The target is the cell wall-active antibiotics response protein LiaF from Enterococcus cecorum.

Target sequence: MAKKNIIMVQTKEPSEEKEFISKKSYIGTQMIGNEVFEFDDINLTIFVGDSIIDLGNTILPKGKNVIVLRKGFGRTRILVPHGIQIDILHEAFRGEFHFQQYHYSLNAEEVKIHDMKYAESERKIKIISNVIMGDLEVIRV

Starting antibody Fv, with each chain numbered sequentially: VH: EVQLVESGGGLVQPGGSLRLSCAASGFTISNYYMHWVRQAPGKGLEWVAYIRPSGGSTYYADSVKGRFTISADTSKNTAYLQMNSLRAEDTAVYYCARLPFFDFNADDPYWGQGTLVTVSS VL: DIQMTQSPSSLSASVGDRVTITCRASQSIYYFLAWYQQKPGKAPKLLIYSASNLQSGVPSRFSGSRSGTDFTLTISSLQPEDFATYYCQQYGDLRPTFGQGTKVEIK

A model of the two together, with the target as the first chain:
């Protein structure tokens, strides 16, 4: 009996499927990682509100990990465990960007940050952020 | 060399099921987001599903959610698309693909040659 | 989802003409946009990635550009082998989407 046919169907019933950690058209404070959680790629589209993403309350899988953020108005704080290599692409019409010693006031500008060992790292995260008005703070914890 | 070879397409009646396979060579599929993209006769490209390399999470187009299941068998370096409750509008050439990824340097994309699925009474 | 509005849906041009195809994204995708060429019965072939980077082996008459959320594929001097359908694809979001396609016909 061809095990591959039967096994693949069984393991892929809808109840086994995972979705992005995703939020759309949201007003108010959003928290990801205020409790321990299982990581998956994060896709946030928020009209107005502050966001906190605490990656200290999860274990990032080896390989590619992505946060995509699109926000109209509000602040975002992302906490990243030490030992995780970070790549950031952030654009804002107005707002402050903070990462370690890097502090920029943005005026229709973009910031690119790339840890030196990102490419060869087993555990890494790429943060892609577009904000109309608001701050982005990325903190190594 | 990188190759993606789809198989399993054919004629099926509405409400039926079909399983597509995508055999990969020249790279390890568990290191990449693997996608299915379809194209109805004379129409444009429509993304169908992908499977995340880390953790195996899956994501689907709204038009197929609940009916299609993407999966992978890393020991065979093969991705699958289980298609259930097929409808006439699912008739298309189905491509397995490795699409560009977020990066300073885009991952090279690769497409299979496609396999035709026809859903007809 | 990010909508990709591609125009025109078709065009006719003579060999040697300059051809321009545009895609507009409904939200920011930065430069994460690919252009594909597809000939009948074949899989899409990548021409341009990251909005403006020419893929290896693609003739230099193809070029891409970006202005905000507007993206342009240009063929500087159309050749007979460029008869095909062209698609843009965004990868600035976790869920990729394609433009509707532009069929280029040689007069």
């Amino acid at each position: 009996m061809a095990k591959k046919n039967i096994i693949m169907v069984q393991t892929k019933e809808p109840s086994e499927e995972k979705e992005f950690i995703s939020k759309k058209s949201y007003i108010g404070t959003q928290m990801i990682g205020n409790e321990v959680f299982e990581f998956d790629d994060i896709n946030l589209t928020i009209f107005v509100g502050d966001s906190i993403i605490d990656l200290g309350n999860t274990i990032l899988p080896k390989g590619k990990n992505v946060i995509v953020l699109r926000k109209g108005f509000g602040r975002t704080r992302i906490l990243v465990p030490h030992g995780i290599q970070i790549d950031i692409l952030h654009e804002a019409f107005r707002g402050e960007f903070h990462f370690q010693q890097y502090h920029y006031s943005l005026n229709a500008e973009e910031v690119k940050i790339h840890d030196m060992k990102y490419a060869e790292s087993e555990r890494k995260i790429k943060i892609i952020s577009n904000v109309i008005m608001g701050d982005l703070e990325v903190i190594r914890v | 060399e990188v190759q993606l070879v789809e198989s399993g397409g054919g004629l099926v009646q509405p409400g039926g099921s079909l399983r597509l396979s995508c055999a990969a060579s020249g790279f390890t599929i568990s290191n990449y987001y693997m996608h299915w993209v379809r194209q109805a006769p004379g129409k444009g490209l429509e993304w169908v599903a992908y499977i995340r390399p880390s953790g195996g999470s899956t994501y689907y187009a709204d038009s197929v959610k609940g009916r299609f299941t993407i999966s992978a068998d890393t020991s065979k370096n093969t991705a699958y698309l289980q298609m259930n409750s097929l409808r006439a509008e699912d008739t298309a050439v189905y491509y397995c693909a490795r699409l560009p990824f977020f990066d300073f340097n885009a991952d090279d994309p690769y497409w299979g040659q496609g396999t035709l699925v026809t859903v007809s009474s | 989802d990010i909508q990709m509005t591609q125009s025109p849906s078709s065009l006719s041009a003579s060999v040697g003409d300059r051809v321009t195809i545009t895609c507009r994204a409904s939200q920011s995708i930065y430069y994460f946009l690919a252009w594909y060429q597809q000939k009948p019965g074949k899989a899409p072939k990548l021409l341009i990635y990251s909005a403006s980077n020419l893929q290896s082996g693609v003739p230099s008459r193809f070029s891409g550009s970006r202005s905000g959320t507007d993206f342009t594929l240009t063929i500087s001097s159309l050749q007979p082998e460029d008869f095909a359908t062209y698609y843009c694809q965004q990868y600035g979001d976790l869920r990729p989407t394609f433009g509707q396609g532009t069929k280029v016909e040689i007069k």

All structures and binding outcomes here are computed predictions, and none comes from an experiment.

## Round 1

What happens on mutating heavy-chain arginine 52 to leucine and light-chain aspartate 93 to leucine? Arg52, in CDR-H2, forms salt bridges with target Asp40 and Asp41. Asp93, in CDR-L3, forms one with target Arg70 and hydrogen-bonds to Asn43.

The variant is predicted to bind far worse, and no reliable pose emerges. Leucine can replace neither charge, though the pair leaves unclear which loss matters more.

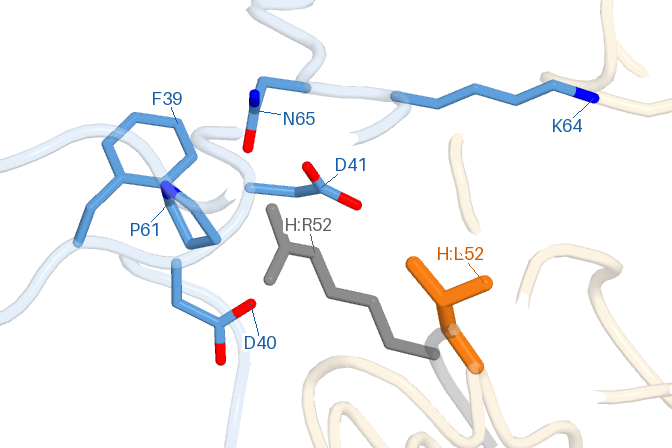
Heavy-chain arginine 52 to leucine, overlaid on the earlier pose near target Asp40 and Asp41, with the old side chain gray, the new one orange and target residues blue. Here and below, any dashes link polar atoms that lie close in one sampled model; the text follows the consensus of the predictions, so the two can differ.

## Round 2

How does heavy-chain aspartate 103 to tyrosine fare? This CDR-H3 residue pairs with target Lys126 but also lies near the like-charged Asp87.

It underperforms badly in silico and cannot be placed with confidence. Any relief from repulsion seems outweighed by the lost salt bridge or the added bulk.

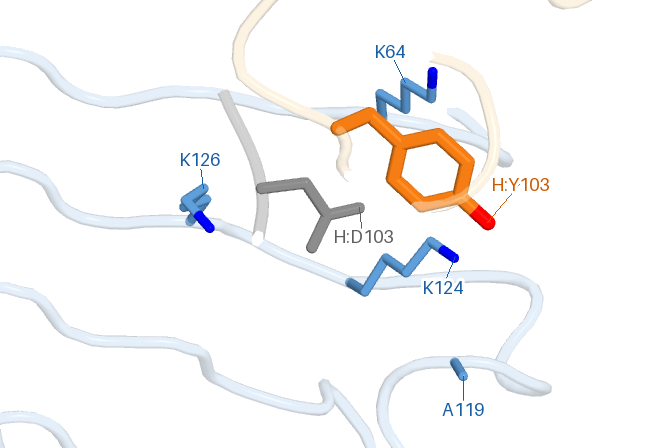
Heavy-chain aspartate 103 to tyrosine, overlaid on the earlier pose near target Lys124 and Lys126.

## Round 3

What about heavy-chain aspartate 103 to threonine? The same salt bridge to target Lys126 is at stake.

The mutation is predicted to be very damaging, again leaving the pose uncertain. Since a small polar residue fares poorly too, the missing charge is a likelier cause than bulk.

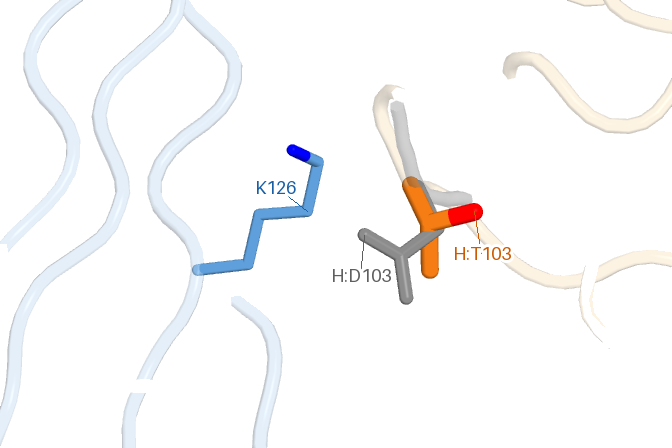
Heavy-chain aspartate 103 to threonine, beside target Lys126.

## Round 4

What does light-chain aspartate 93 to asparagine do? The aspartate contacts target Asn43 and Arg70, both on strands.

This is predicted to weaken binding greatly, and no trustworthy pose results. Asparagine keeps the shape and can still hydrogen-bond, so the charge facing Arg70 appears to be what counts.

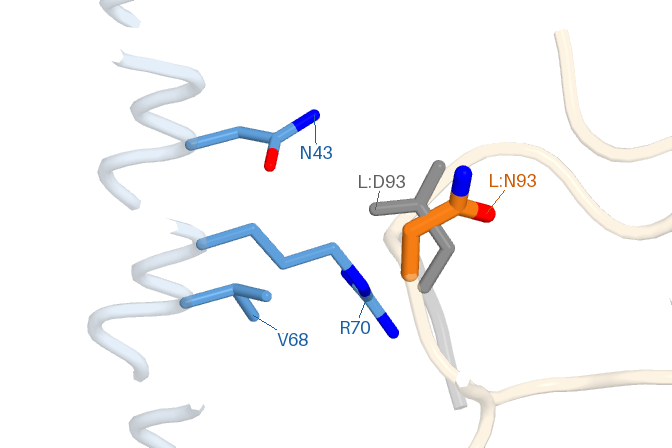
Light-chain aspartate 93 to asparagine, with target Asn43, Val68 and Arg70.

## Round 5

What follows from heavy-chain phenylalanine 101 to proline with light-chain tyrosine 30 to histidine? Phe101, in CDR-H3, rests against target Lys64 and Val66. Tyr30, in CDR-L1, covers target Leu89 and Ile128 and hydrogen-bonds to the backbone of Glu91 and Ser129.

The pair is predicted to bind far worse, with no dependable pose. Both mutations give up hydrophobic surface, and proline also restricts the loop, so either could be responsible.

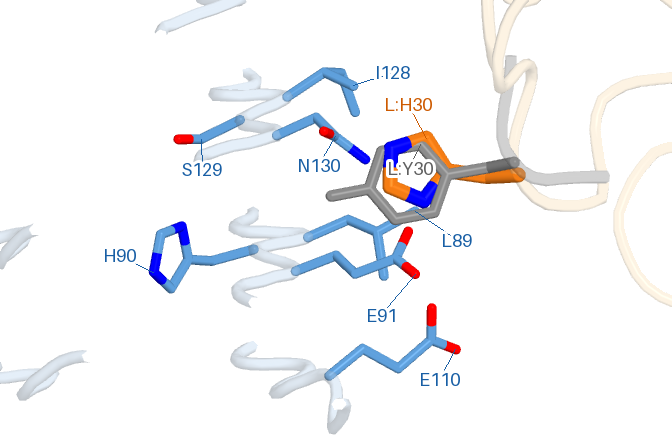
Light-chain tyrosine 30 to histidine, with target Leu89, Glu91, Ile128 and Ser129.

## Round 6

How do heavy-chain phenylalanine 104 to serine and light-chain glycine 92 to valine affect the design? Phe104, in CDR-H3, only grazes target Lys112 and Lys126. Gly92, in CDR-L3, hydrogen-bonds through its backbone to target Arg70.

The combination underperforms by a wide margin in silico, and its placement is unresolved. Valine may crowd the backbone near Arg70, or the lost ring may help shape CDR-H3.

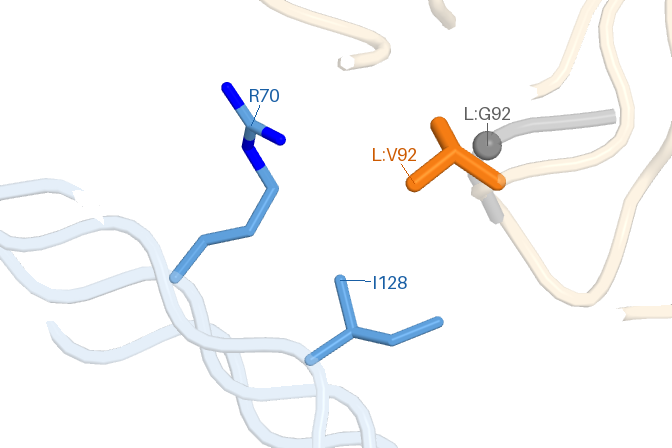
Light-chain glycine 92 to valine, with target Arg70 and Ile128.

## Round 7

What comes of heavy-chain tyrosine 59 to isoleucine plus heavy-chain phenylalanine 102 to methionine? Tyr59, in CDR-H2, has no consistent target contact. Phe102, in CDR-H3, lies on target Val66, Val68 and Ile128.

The mutations are predicted to be tolerated, with little net change, and are not kept. The pose shifts: Ile59 meets target Glu19 and Phe20, Met102 retains only Ile128, and heavy-chain Asp103 loses its salt bridge to target Lys126. The new packing may offset the losses.

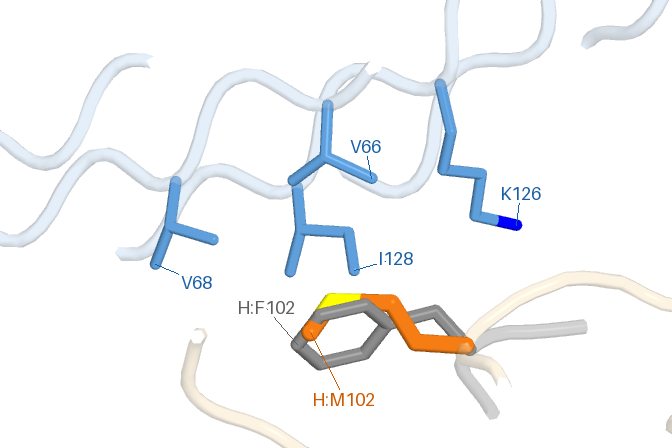
Heavy-chain phenylalanine 102 to methionine, with target Val66, Val68 and Ile128.

## Round 8

What is the effect of heavy-chain serine 57 to proline and light-chain leucine 94 to asparagine? Ser57, in CDR-H2, hydrogen-bonds to target Asp40. Leu94, in CDR-L3, nestles against target Asp41, Asn43, Val66 and Val68.

Together they are predicted to be highly damaging, and the model settles on no convincing pose. Proline removes a hydroxyl and asparagine offers a polar group to the valines, both plausible costs.

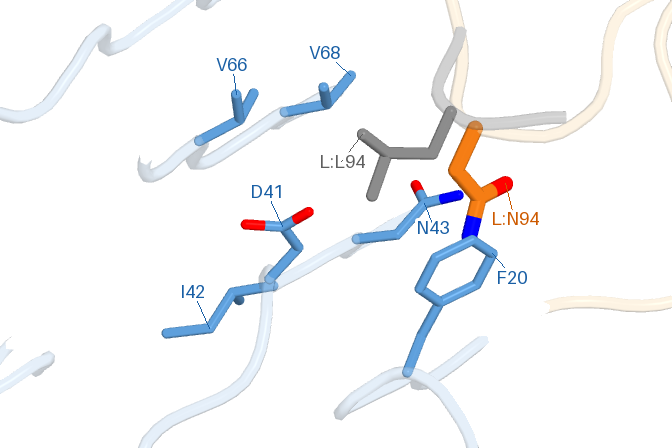
Light-chain leucine 94 to asparagine, overlaid on the earlier pose near target Asn43, Val66 and Val68.

## Round 9

How do light-chain glutamine 27 to leucine and light-chain tyrosine 30 to phenylalanine fare? In CDR-L1, Gln27 leans on target Arg70, while Tyr30 combines packing around target Leu89 and Ile128 with hydrogen bonds to the target backbone.

The variant is predicted to bind better and becomes the best design so far. Leu27 stays against Arg70. Phe30 gives up the hydrogen bonds but keeps the packing and reaches target Glu110, while light-chain Ser28 gains a hydrogen bond to target Glu91. Less polar side chains may seat this loop better, though neither mutation is tested alone.

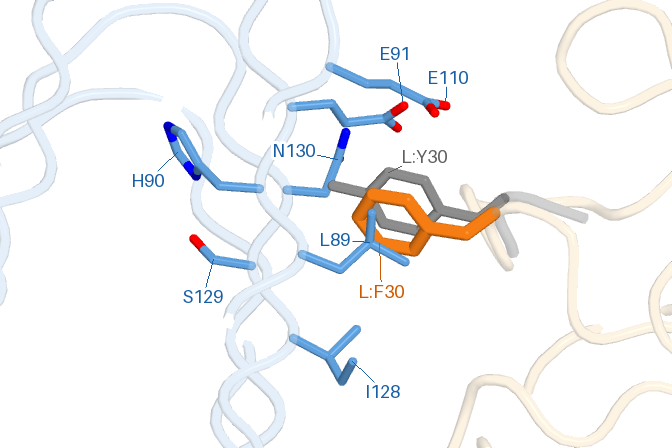
Light-chain tyrosine 30 to phenylalanine, with target Leu89, Glu91, Glu110 and Ile128.

## Round 10

What happens with heavy-chain arginine 52 to asparagine and heavy-chain aspartate 103 to glycine? In the best design so far, Arg52 pairs with target Asp40 and Asp41, and Asp103 with target Lys112 and Lys126.

The change is predicted to weaken binding sharply. Neither new residue holds a lasting contact, and heavy-chain Asn31 and Ser54 lose contacts with target Lys64 and Pro61, respectively. A new backbone hydrogen bond from heavy-chain Phe102 to target Lys126 apparently cannot make up for the salt bridges.

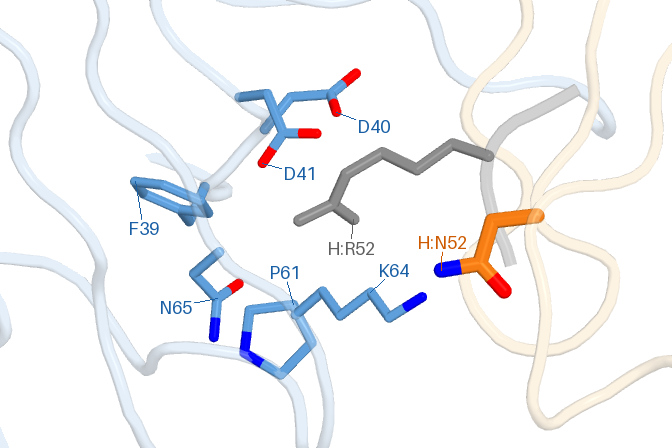
Heavy-chain arginine 52 to asparagine, with target Phe39, Asp40, Asp41 and Asn65.

## Round 11

What does heavy-chain tyrosine 33 to glutamine do? This CDR-H1 tyrosine hydrogen-bonds to target Asp41 and touches Lys64.

The mutant outperforms the best design so far in silico and takes its place. Yet Gln33 makes no regular target contact, heavy-chain Arg52 loses its salt bridge to target Asp40 and its packing on Asp41, and heavy-chain Ser54 leaves target Pro61. The contacts do not explain this gain.

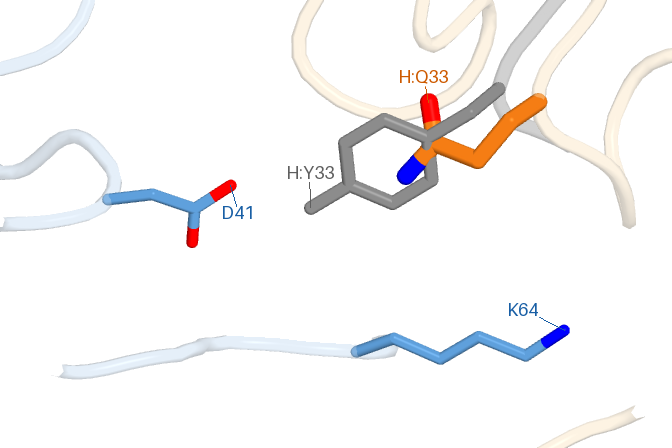
Heavy-chain tyrosine 33 to glutamine, with target Asp41 and Lys64.

## Round 12

What about light-chain tyrosine 31 to phenylalanine with light-chain aspartate 93 to proline? Tyr31, in CDR-L1, just brushes target Leu89 and Lys112, whereas Asp93 engages target Asn43 and Arg70.

This variant is predicted to bind far worse and lacks a credible pose. Position 93 is the likelier cause, since removing its charge alone is already predicted to be very costly in round 4.

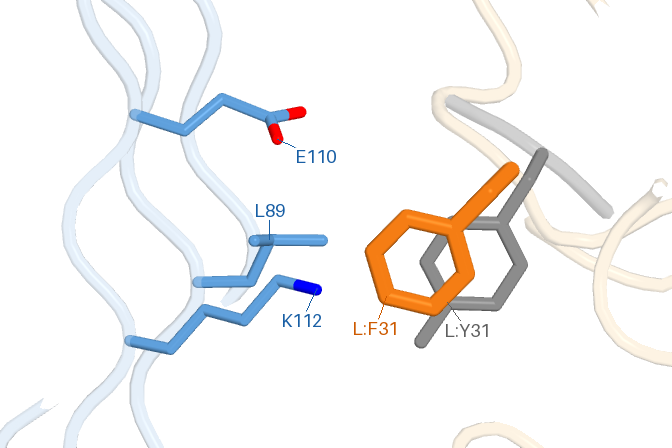
Light-chain tyrosine 31 to phenylalanine, with target Leu89, Glu110 and Lys112.

## Round 13

What results from heavy-chain phenylalanine 104 to proline and light-chain phenylalanine 30 to tyrosine? Phe104 now lies against target Lys64 and Lys126, and Phe30 against target Leu89, Glu91, Glu110, Ile128 and Ser129.

The design underperforms heavily in silico. Pro104 scarcely reaches Lys126, and Tyr30 keeps only Leu89 and Glu91. Heavy-chain Asp103 loses its salt bridge, and light-chain Ser28 parts from target Glu91 and Asn130. New heavy-chain hydrogen bonds to target Asp41 and Lys64 seem too little to compensate for the loosening of CDR-H3 and CDR-L1.

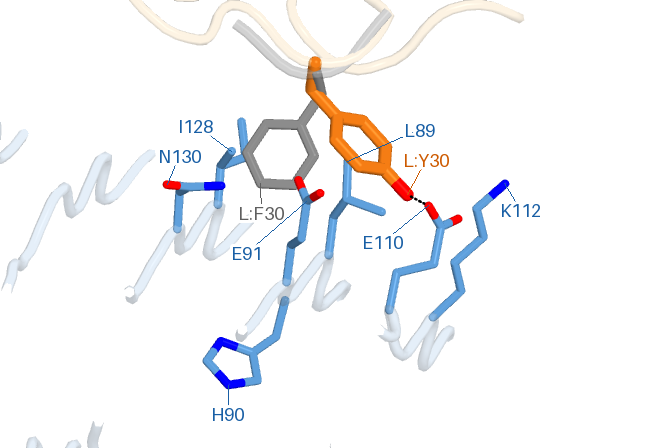
Light-chain phenylalanine 30 to tyrosine, with target Leu89, Glu91, Glu110 and Ile128.

## Round 14

How do heavy-chain proline 53 to serine and heavy-chain tyrosine 59 to histidine fare? In CDR-H2, Pro53 has no stable target contact, and Tyr59 now touches target Phe20.

The pair is predicted to strengthen binding, giving a new best design so far. Ser53 makes no steady contact either, but His59 hydrogen-bonds to target Asp40. Heavy-chain Arg52 regains its salt bridge to Asp40 and its packing on Asp41, and heavy-chain Phe102 adds target Lys126. Histidine may suit this acidic loop, or serine may let CDR-H2 adjust; their effects cannot be separated.

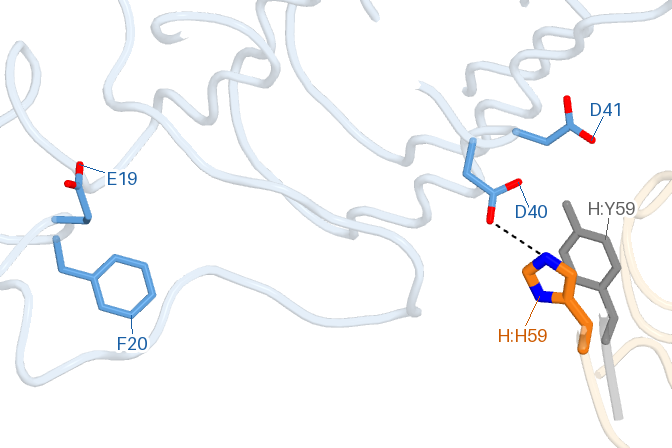
Heavy-chain tyrosine 59 to histidine, with target Phe20, Asp40 and Asp41.

## Round 15

What happens with light-chain leucine 27 to glutamine and light-chain phenylalanine 30 to tyrosine, the starting residues? Leu27 sits against target Arg70, and Phe30 against target Leu89, Glu91, Glu110 and Ile128.

The reversal is predicted to be severely damaging. Gln27 hardly meets Arg70, and Tyr30 hydrogen-bonds to the backbone of target Ser129 but loses Glu110. Heavy-chain Asp107 gains a salt bridge to target Lys64, while light-chain Ser28 loses its hydrogen bond to target Glu91. That bond also tracks with Phe30 in rounds 9 and 13, suggesting that the tyrosine hydroxyl alters how the loop sits.

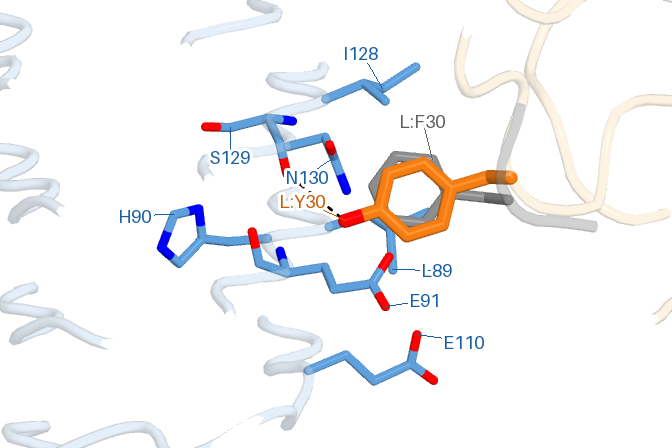
Light-chain phenylalanine 30 to tyrosine, with target Leu89, Glu91, Glu110 and Ser129.

## The final design

The best design overall comes from round 14 and is predicted to bind far better than the start, with a confidently modelled interface. It carries light-chain Leu27 and Phe30 and heavy-chain Gln33, Ser53 and His59.

Final sequence: VH: EVQLVESGGGLVQPGGSLRLSCAASGFTISNYQMHWVRQAPGKGLEWVAYIRSSGGSTHYADSVKGRFTISADTSKNTAYLQMNSLRAEDTAVYYCARLPFFDFNADDPYWGQGTLVTVSS VL: DIQMTQSPSSLSASVGDRVTITCRASLSIFYFLAWYQQKPGKAPKLLIYSASNLQSGVPSRFSGSRSGTDFTLTISSLQPEDFATYYCQQYGDLRPTFGQGTKVEIK

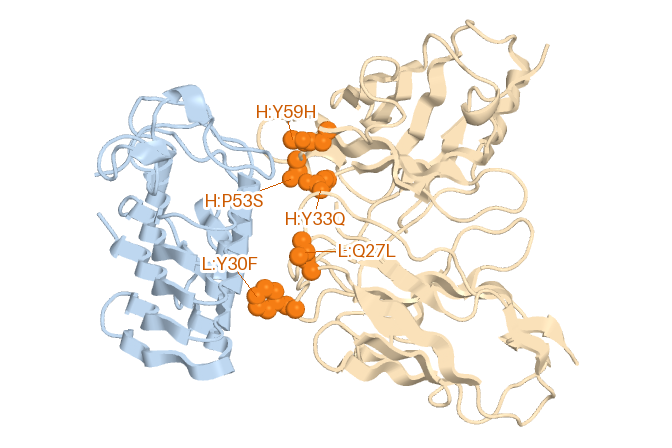
The final complex, with the target pale blue, the binder pale orange and side chains that differ from the start as orange spheres.

## What this target wants from a binder

The predictions favor matched charges: light-chain Asp93 against target Arg70, heavy-chain Asp103 against target Lys126 and, on evidence from paired mutations only, heavy-chain Arg52 against target Asp40 and Asp41. Heavy-chain Ser57 and His59 add hydrogen bonds to Asp40.

They also favor hydrophobic cover for the target's strands. Heavy-chain Phe101 and Phe102 and light-chain Leu94 gather around target Val66 and Val68, while light-chain Phe30 and Phe32 cover target Leu89 and Ile128. Light-chain Leu27 with Phe30 is preferred to glutamine with tyrosine, and heavy-chain Gln33 to tyrosine despite fewer contacts.

The predictions argue against neutralizing those charged residues, even with a close mimic. More tentatively, they discourage shrinking heavy-chain Phe101 or Phe104, enlarging light-chain Gly92, making light-chain Leu94 polar, or putting proline at contact positions.